Client: What surface does the binder cover on this target, the WYL domain-containing protein from Sphingopyxis sp. GW247-27LB?

Consultant: The site is a group of strands and their neighboring loops, mixing charged and hydrophobic side chains. All structures and binding effects here are computed estimates that only experiments could confirm.

Client: The target sequence is: MIAFSDDTYPLRFVYRNHRGETSEREARPMKIFFGSNEYHPEKQWPMEAFDLAKGDVSVFAMRDMLDMLP

The starting antibody Fv is: VH: QVQLVQSGAEVKKPGSSVKVSCKASGGTFSSPVISWVRQAPGQGLEWMGWIIITYGMTNYAQKFQGRVIITADESSNTAYMELNSLKSEDTAVYYCAKHTRIYDPENEDKDVSVLDIWGQGTMVTVSS VL: DIVLTQTPLSLPVSLGDQASISCRSSQSVVHSNGNTFLHWYLQKPGQSPKLLIYKVSNRASGVPDRFSGSGSGTDFTLKISRVEAEDLGVYFCSQLQYGGMFTFGAGTKLELK

Here is the predicted structure of the unmutated complex.
């Protein structure tokens, strides 16, 4: 598990949603961990982050973060 | 139904600090995001910053960077706003407001958040 | 930071008048995916602000259809087709986009002549 400090600045990236659509996202990462399970028992790396465009916490699948932007 | 209840009015001297509390009750399983917004008498709304209660992550408006400290106590579901080095122009009503996510039924990438649930406000008077 | 400029700052009306309030942003509030983060709040005397319109033109729950919002890019308008006494108060436009920050316009006071 990787936890981020309070002064982490936003990441910008191209993200592929569950419909295969891509968009530019900007989010301040809070936590990354190799998570089971929930109802997603596959091995994956969710990133919990504050999604700046939504003004709320989102969970990003890191394998769907296709390109990091400056 | 989420409700936000704030601490009572305060009278402060210039150069001192104030700490206002905002307790969220009711609500969902989600991580609440609380914004602080102030309003000087006869003036408009001024966003100060937000906190994610469960993570303690904050973001501050540039104007208040260095003077405002927003904290949270997850166990009591309470956010705090502390404003330091008070001046007479800091006399205002200070509101907390919860971010409410509005889901777009056709495109989740178009969800937005608004300040839909507001506390009652806390009057802070700074006078010499 | 995005600056929202409202005009007019004061709008005197008679009941039954049409009212129009402008909000201009210093930069686009439109995301590259087309999402627009421009919202309107009404604050009645002695009350906390309340959400009126979100995403330019969508009325919040319980908001009468005499309220309408429009605009794109940097120029946005709130219209009231026929002002009623309960509509009096201060209208704020707002946005949440740049750096995860909310910004408000200075407000437009809708008041009786």
């Amino acid at each position: 598990m990787i936890a981020f400090s309070d002064d982490t600045y936003p990441l910008r990236f191209v993200y592929r949603n569950h419909r295969g659509e891509t968009s530019e996202r900007e989010a301040r990462p809070m936590k990354i961990f190799f998570g089971s399970n929930e109802y997603h028992p596959e091995k994956q790396w969710p990133m919990e982050a504050f999604d700046l465009a939504k003004g709320d916490v989102s969970v990003f699948a890191m394998r769907d973060m296709l390109d990091m932007l400056p | 139904q989420v409700q936000l209840v704030q601490s009572g009015a305060e009278v402060k001297k210039p150069g001192s600090s104030v700490k206002v509390s905002c307790k969220a009750s009711g609500g969902t399983f989600s991580s609440p995001v609380i914004s602080w917004v102030r309003q000087a008498p006869g003036q408009g709304l001024e966003w100060m910053g937000w906190i994610i209660i469960t993570y303690g992550m904050t973001n501050y408006a540039q104007k208040f960077q260095g003077r405002v400290i927003i904290t949270a106590d997850e166990s009591s579901n309470t956010a705090y706003m502390e404003l330091n080095s008070l001046k007479s122009e800091d006399t205002a009503v200070y509101y907390c407001a919860k971010h409410t996510r509005i889901y777009d039924p056709e495109n989740e990438d178009k969800d937005v958040s608004v300040l839909d649930i507001w506390g009652q406000g806390t009057m802070v008077t700074v006078s010499s | 930071d995005i600056v929202l400029t409202q005009t007019p700052l004061s709008l005197p009306v008679s009941l039954g008048d049409q009212a129009s309030i402008s909000c201009r942003s210093s930069q686009s509030v439109v995301h590259s995916n087309g999402n627009t983060f421009l919202h309107w709040y009404l604050q009645k005397p002695g009350q906390s602000p309340k959400l009126l319109i979100y995403k330019v033109s969508n009325r919040a729950s319980g908001v009468p259809d005499r309220f309408s919002g429009s605009g794109s890019g940097t120029d946005f308008t709130l219209k009231i087709s026929r002002v009623e006494a309960e509509d009096l108060g201060v209208y704020f436009c707002s946005q949440l986009q740049y750096g995860g920050m909310f910004t408000f316009g200075a407000g437009t006071k809708l008041e009786l002549k």

Numbering runs sequentially along each chain, without an antibody scheme. What does the first step, heavy-chain E108D + light-chain F37H, do?

Consultant: The starting design has no reliable pose, so its residues have no assignable contacts. The pair is predicted to be tolerated, without gain, and the start remains the incumbent. Heavy-chain Asp108 hydrogen-bonds to target His18 and, through its backbone, Lys54. Light-chain His37 bonds to the backbone of target Ala53.

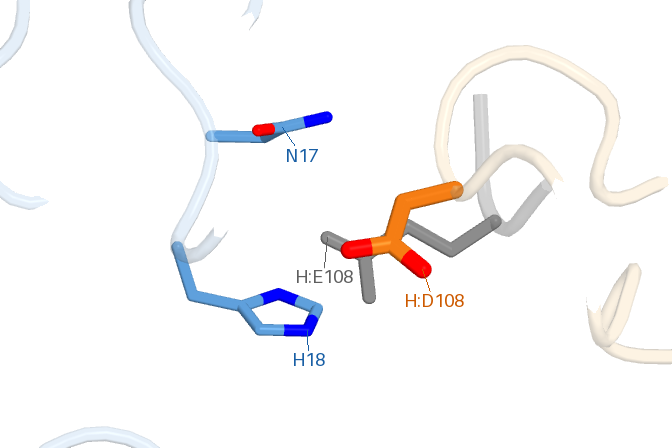
Heavy-chain E108D near target Asn17 and His18, with the old side chain gray, the new one orange and target residues blue. These views use one predicted model apiece and draw its polar contacts as dashes; the description keeps to bonds found in a majority of the models.

Client: And heavy-chain H99N, in CDR-H3?

Consultant: The calculation is indifferent, so the edit is left behind. Asn99 hydrogen-bonds to the backbone of target Gly55, which apparently is not enough to improve the design.

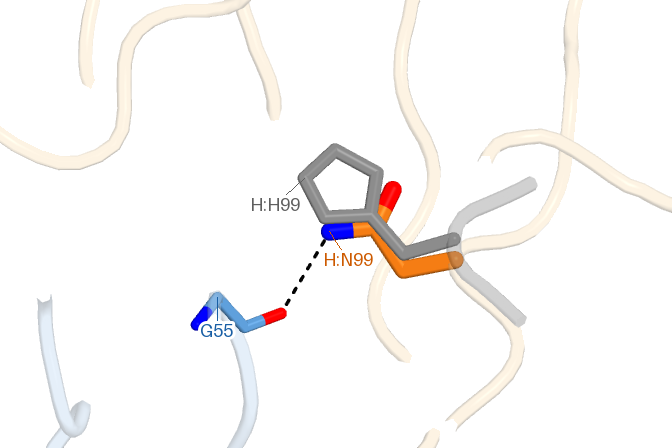
Heavy-chain H99N beside target Gly55.

Client: What about heavy-chain Y55S, in CDR-H2?

Consultant: Predicted binding stays about level, and the incumbent stands. The small serine only grazes target Asp6 and Met30, probably burying little surface.

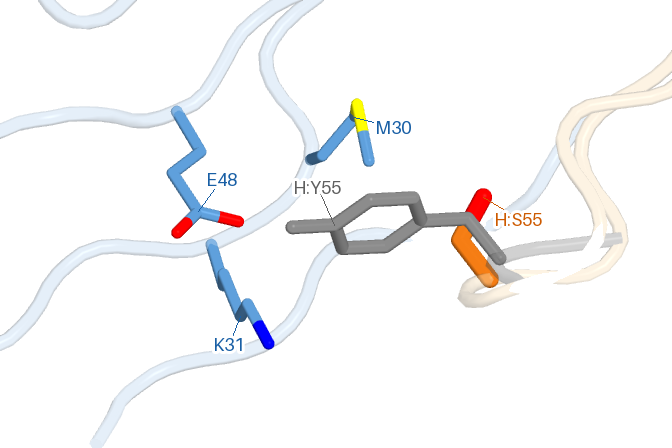
Heavy-chain Y55S with target Met30, Lys31 and Glu48.

Client: How does light-chain S32L, in CDR-L1, fare?

Consultant: It is neither favored nor disfavored, and is not kept. The pose remains too uncertain to say what the leucine touches.

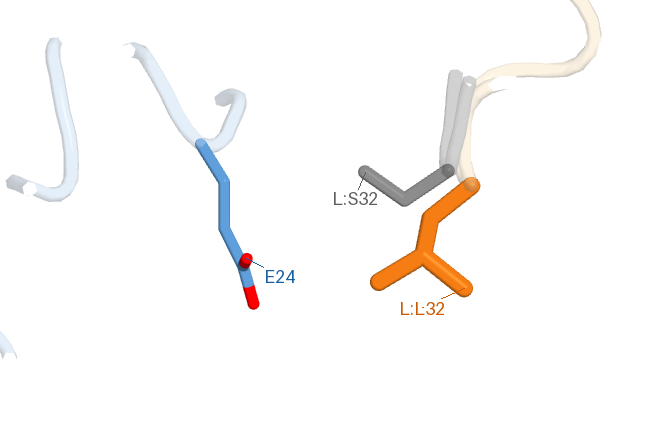
Light-chain S32L near target Glu24.

Client: Next comes heavy-chain N59R + R101Q.

Consultant: That pair is predicted to be tolerated, no more, so the start stays. Gln101 hydrogen-bonds to target Lys54, Asp56 and the Val57 backbone, and rests against Asp56. Heavy-chain Arg59 brings its positive charge near target Arg28. These effects might cancel, but they cannot be separated.

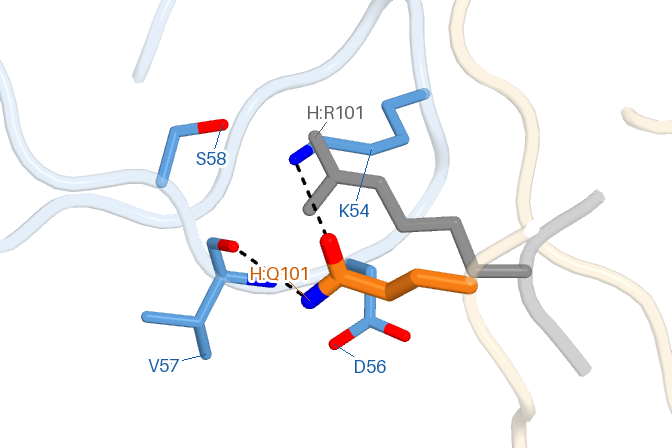
Heavy-chain R101Q with target Lys54, Asp56, Val57 and Ser58.

Client: What does heavy-chain Y55F do? It removes just a hydroxyl from a tyrosine with no assignable partners.

Consultant: It gives a better predicted binder, which becomes the incumbent. Phe55 lies against target Ser5, Asp6, Met30 and Lys31. The ring probably covers methionine and the nonpolar parts of its neighbors, which serine is too small to do, without tyrosine's need to satisfy a hydroxyl.

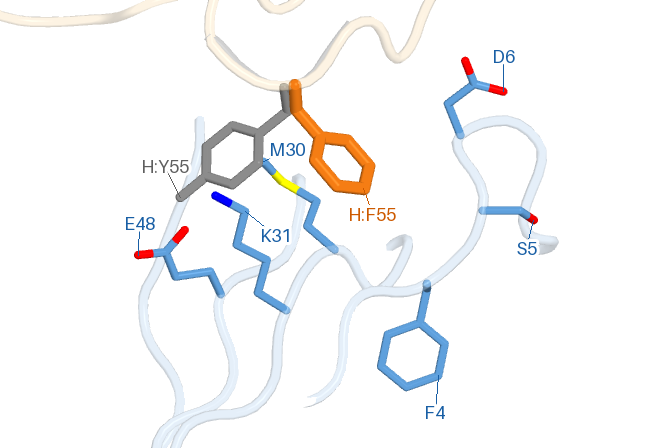
Heavy-chain Y55F among target Phe4, Ser5, Asp6, Met30, Lys31 and Glu48.

Client: On that background, what about heavy-chain S31I + T54S?

Consultant: Ser31 hydrogen-bonds to target Asp56, while Thr54 has no consistent partner. The calculation favors the pair, and both edits are carried forward. Neither new residue holds a steady contact at this stage, so the contacts do not explain the gain, and neither edit can claim it alone.

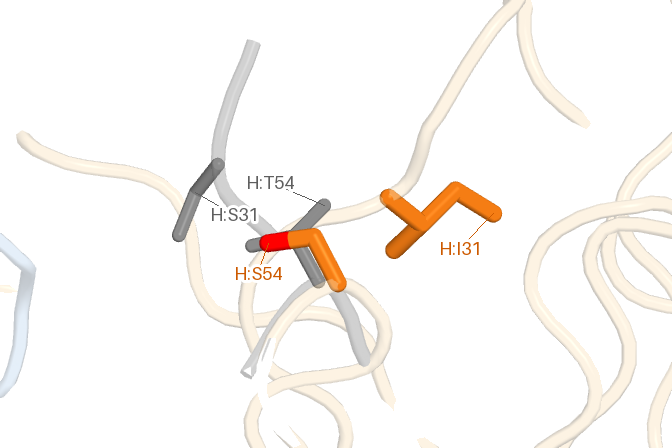
Heavy-chain S31I + T54S, with the old binder laid onto the new pose and no target residue close enough to draw.

Client: And heavy-chain P105L, in CDR-H3?

Consultant: Pro105 has no lasting contact with the target. The variant is a poorer predicted binder and is dropped. Leucine finds no partner either, and heavy-chain Ile52 loses its packing against target Val57. Proline restricts the backbone, so it may help hold the loop's shape.

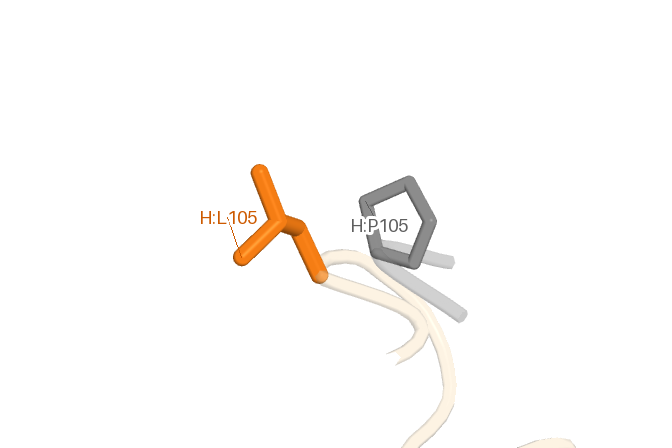
Heavy-chain P105L, with no target residue close enough to draw.

Client: What happens with light-chain G99T, in CDR-L3?

Consultant: Gly99 just brushes target Leu52. The edit is disfavored by the calculation, so glycine stays. Threonine makes the same faint contact, while light-chain Leu96 comes away from target Lys54. A branched side chain may disturb a loop conformation that glycine allows.

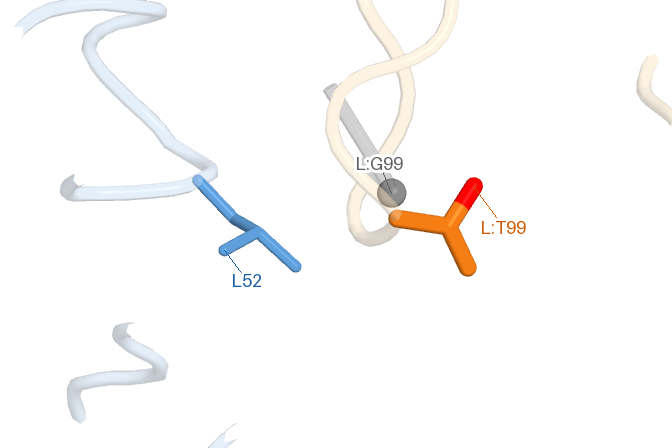
Light-chain G99T beside target Leu52.

Client: How about heavy-chain I52V + M57R?

Consultant: Ile52 sits against target Met30, Phe50 and Val57, and heavy-chain Met57 against target Arg28. Together the edits are predicted to be severely damaging, and are discarded. No reliable pose remains. Valine may underfill the hydrophobic patch, and arginine may repel Arg28, but either could be responsible.

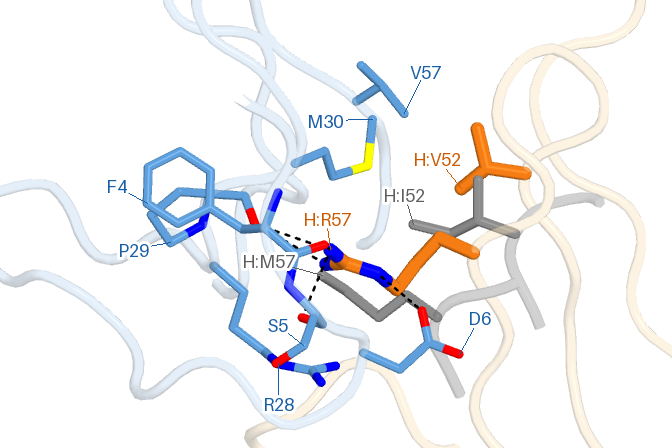
Heavy-chain I52V + M57R with target Arg28, Pro29, Met30 and Val57.

Client: What of heavy-chain F55Y + light-chain L96F?

Consultant: Phe55 covers target Ser5, Asp6, Met30 and Lys31, and Leu96 leans on target Lys54. This is a far poorer predicted binder, so the incumbent holds. Tyr55 keeps only Met30, and Phe96 packs against target Gly55 instead. Light-chain His31 gains contact with target Glu24, but heavy-chain Ile52 loses target Val57, and heavy-chain His99 and Arg101 lose their bonds to the target backbone. The bulkier pair seems to shift the fit across the interface.

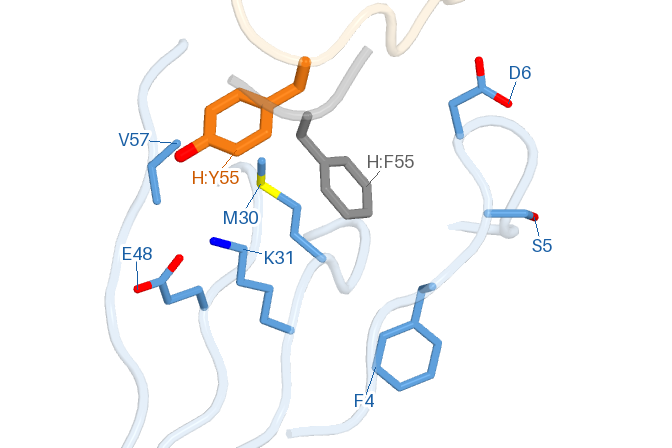
Heavy-chain F55Y with target Ser5, Asp6, Met30, Lys31 and Glu48.

Client: And heavy-chain V112T, in CDR-H3?

Consultant: Val112 makes only glancing contact with target Lys54. The edit is predicted to be advantageous and joins the incumbent. Threonine's own contact is just as light, but heavy-chain Arg101 now packs against that lysine, and light-chain Gly99 forms a backbone-to-backbone hydrogen bond with target Leu52. Heavy-chain Ile52 gives up target Val57. The benefit looks indirect, perhaps from a similarly shaped but more polar residue settling the loop.

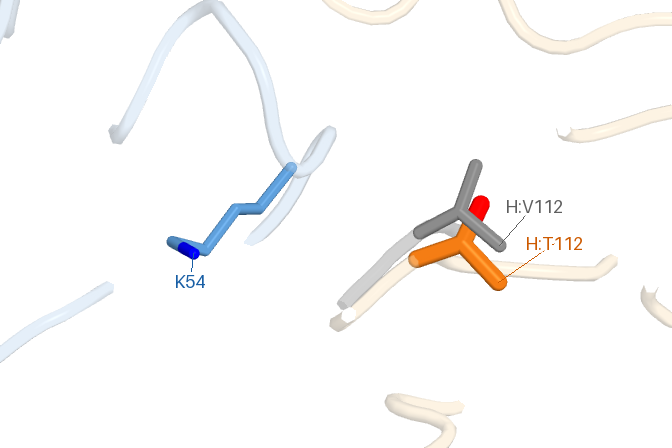
Heavy-chain V112T beside target Lys54.

Client: What does heavy-chain S54K do?

Consultant: Ser54 now skims target Lys31. The calculation disfavors the edit, and serine is retained. The new lysine puts a like charge beside Lys31, a plausible source of repulsion. Heavy-chain Phe55 loses target Ser5 and Asp6, and heavy-chain Glu108 its packing on target Asn17. Added contacts from heavy-chain Ile52 to target Val57 and heavy-chain Met57 to target Met30 apparently do not compensate.

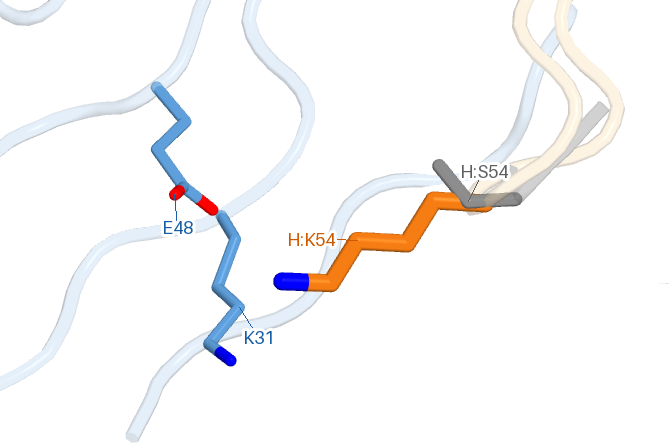
Heavy-chain S54K with target Lys31 and Glu48.

Client: How does light-chain G99I fare?

Consultant: Gly99 has that backbone bond to target Leu52. The edit is strongly disfavored by the calculation and is set aside. Isoleucine merely grazes Leu52, the bond is gone, and light-chain Tyr98 loses its packing there too. Like threonine, it branches next to the backbone, which suggests this loop needs glycine's small size or flexibility.

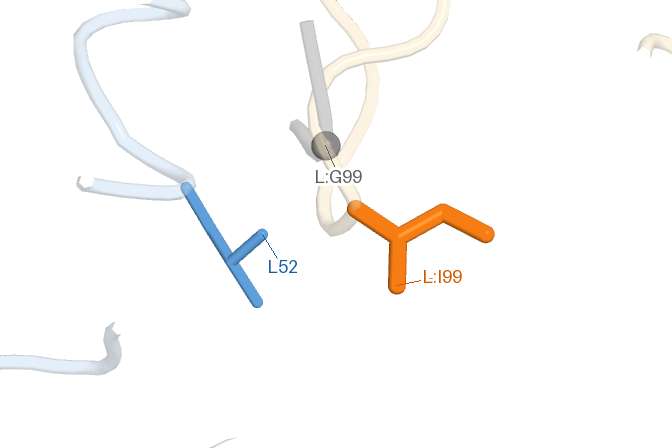
Light-chain G99I beside target Leu52.

Client: And heavy-chain F55N?

Consultant: The ring now touches target Phe4 as well as Ser5, Asp6, Met30 and Lys31. Replacing it yields a poorer predicted binder, so it stays. Asparagine scarcely reaches Asp6 and Met30, and is probably too small and polar to cover the patch. A new hydrogen bond from the heavy-chain Pro105 backbone to target Arg19 does not rescue it.

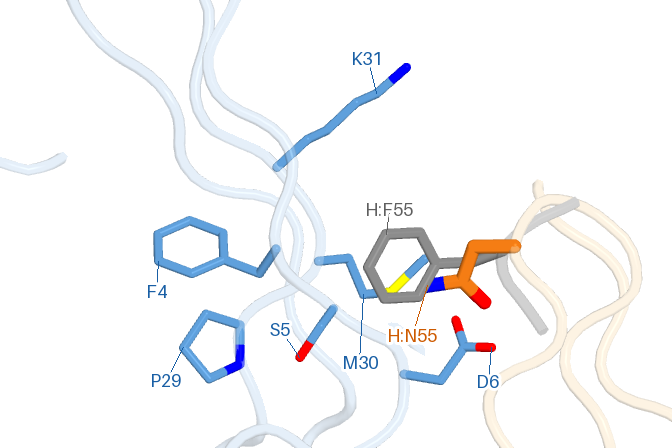
Heavy-chain F55N with target Phe4, Ser5, Asp6, Met30 and Lys31.

Client: What about heavy-chain W50Y + light-chain L96D?

Consultant: Trp50 rests on target Phe50, and Leu96 on target Lys54 and Gly55. The predicted damage is large, and neither edit is kept. The model no longer finds a dependable pose. A smaller ring and a charge in place of leucine could each weaken the packing, but their shares are unknown.

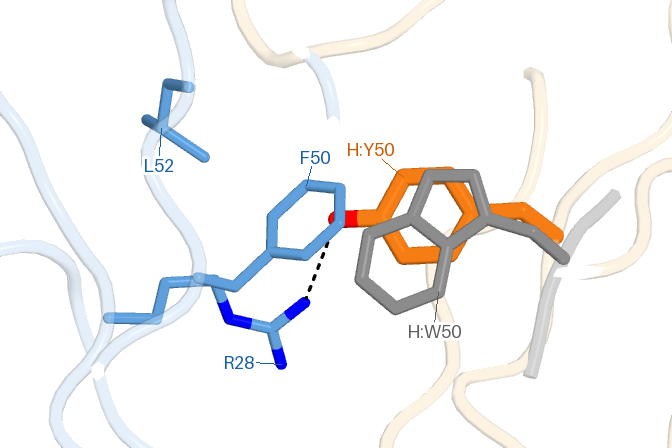
Heavy-chain W50Y with target Arg28, Phe50 and Leu52.

Client: What happens with heavy-chain H99D?

Consultant: His99 hydrogen-bonds to the backbone of target Gly55. The variant is a much poorer predicted binder and is not adopted. The pose changes, and aspartate has no stable partner. Histidine and the earlier asparagine can both donate a hydrogen bond, whereas charged aspartate's side chain cannot, which may be the problem.

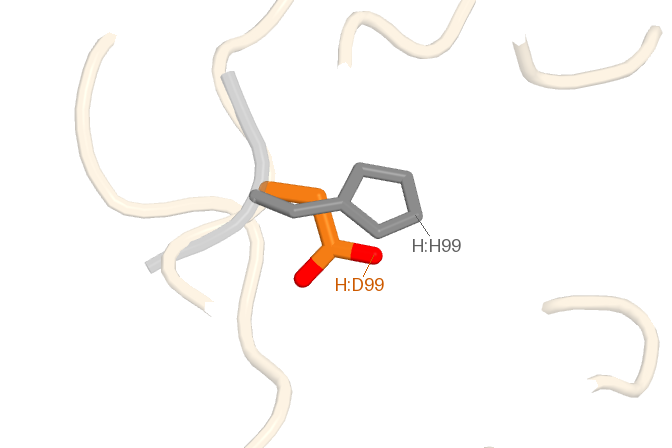
Heavy-chain H99D, with the old binder laid onto the new pose and no target residue close enough to draw.

Client: And heavy-chain F55Y on its own?

Consultant: Phe55 spans target Phe4, Ser5, Asp6, Met30 and Lys31. The edit is predicted to be damaging, though less so than when paired with light-chain L96F, and the incumbent stands. Tyrosine keeps Met30 and Lys31 and hydrogen-bonds to target Glu48, while heavy-chain Met57 gains target Met30. But the ring leaves Phe4, Ser5 and Asp6, so satisfying the hydroxyl seems to cost more packing than the bond is worth.

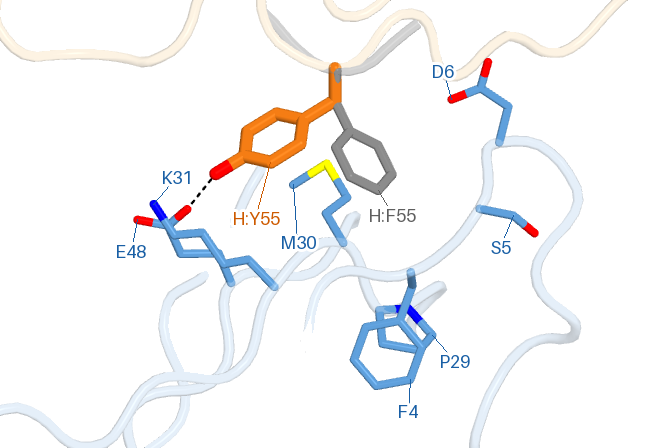
Heavy-chain F55Y with target Phe4, Ser5, Asp6, Met30, Lys31 and Glu48.

Client: Which design comes out best overall?

Consultant: The incumbent carrying heavy-chain S31I + T54S + Y55F + V112T. It is a far better predicted binder than the start, with a confidently modelled interface.

Its sequence is: VH: QVQLVQSGAEVKKPGSSVKVSCKASGGTFSIPVISWVRQAPGQGLEWMGWIIISFGMTNYAQKFQGRVIITADESSNTAYMELNSLKSEDTAVYYCAKHTRIYDPENEDKDTSVLDIWGQGTMVTVSS VL: DIVLTQTPLSLPVSLGDQASISCRSSQSVVHSNGNTFLHWYLQKPGQSPKLLIYKVSNRASGVPDRFSGSGSGTDFTLKISRVEAEDLGVYFCSQLQYGGMFTFGAGTKLELK

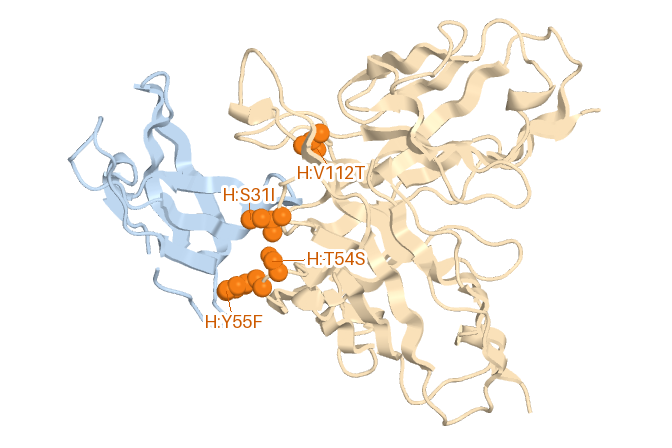
The whole final complex, with the target pale blue, the binder pale orange and side chains that differ from the start as orange spheres.

Client: So what does this target want from a binder?

Consultant: The predictions favor hydrophobic cover around target Met30 and Phe50. The clearest preference is phenylalanine at heavy-chain 55, spanning Met30, Lys31 and the Phe4 to Asp6 loop. Heavy-chain Val33, Trp50 and Ile52 meet target Phe50, heavy-chain Ile31 ends up against target Val57, and heavy-chain Met57 lies along target Arg28, though none of these is tested alone.

They also favor hydrogen bonds along the target's Leu52 to Ser58 stretch. Heavy-chain His99 and Ser113 engage its backbone, heavy-chain Arg101 forms a salt bridge with Asp56, and light-chain Gly99 bonds to Leu52, with light-chain Leu96 and Tyr98 packing alongside. Heavy-chain Pro105 and Thr112 appear to help indirectly.

The calculation argues against tyrosine or small polar residues at heavy-chain 55, lysine at heavy-chain 54 beside target Lys31, aspartate at heavy-chain 99, and branched side chains at light-chain 99.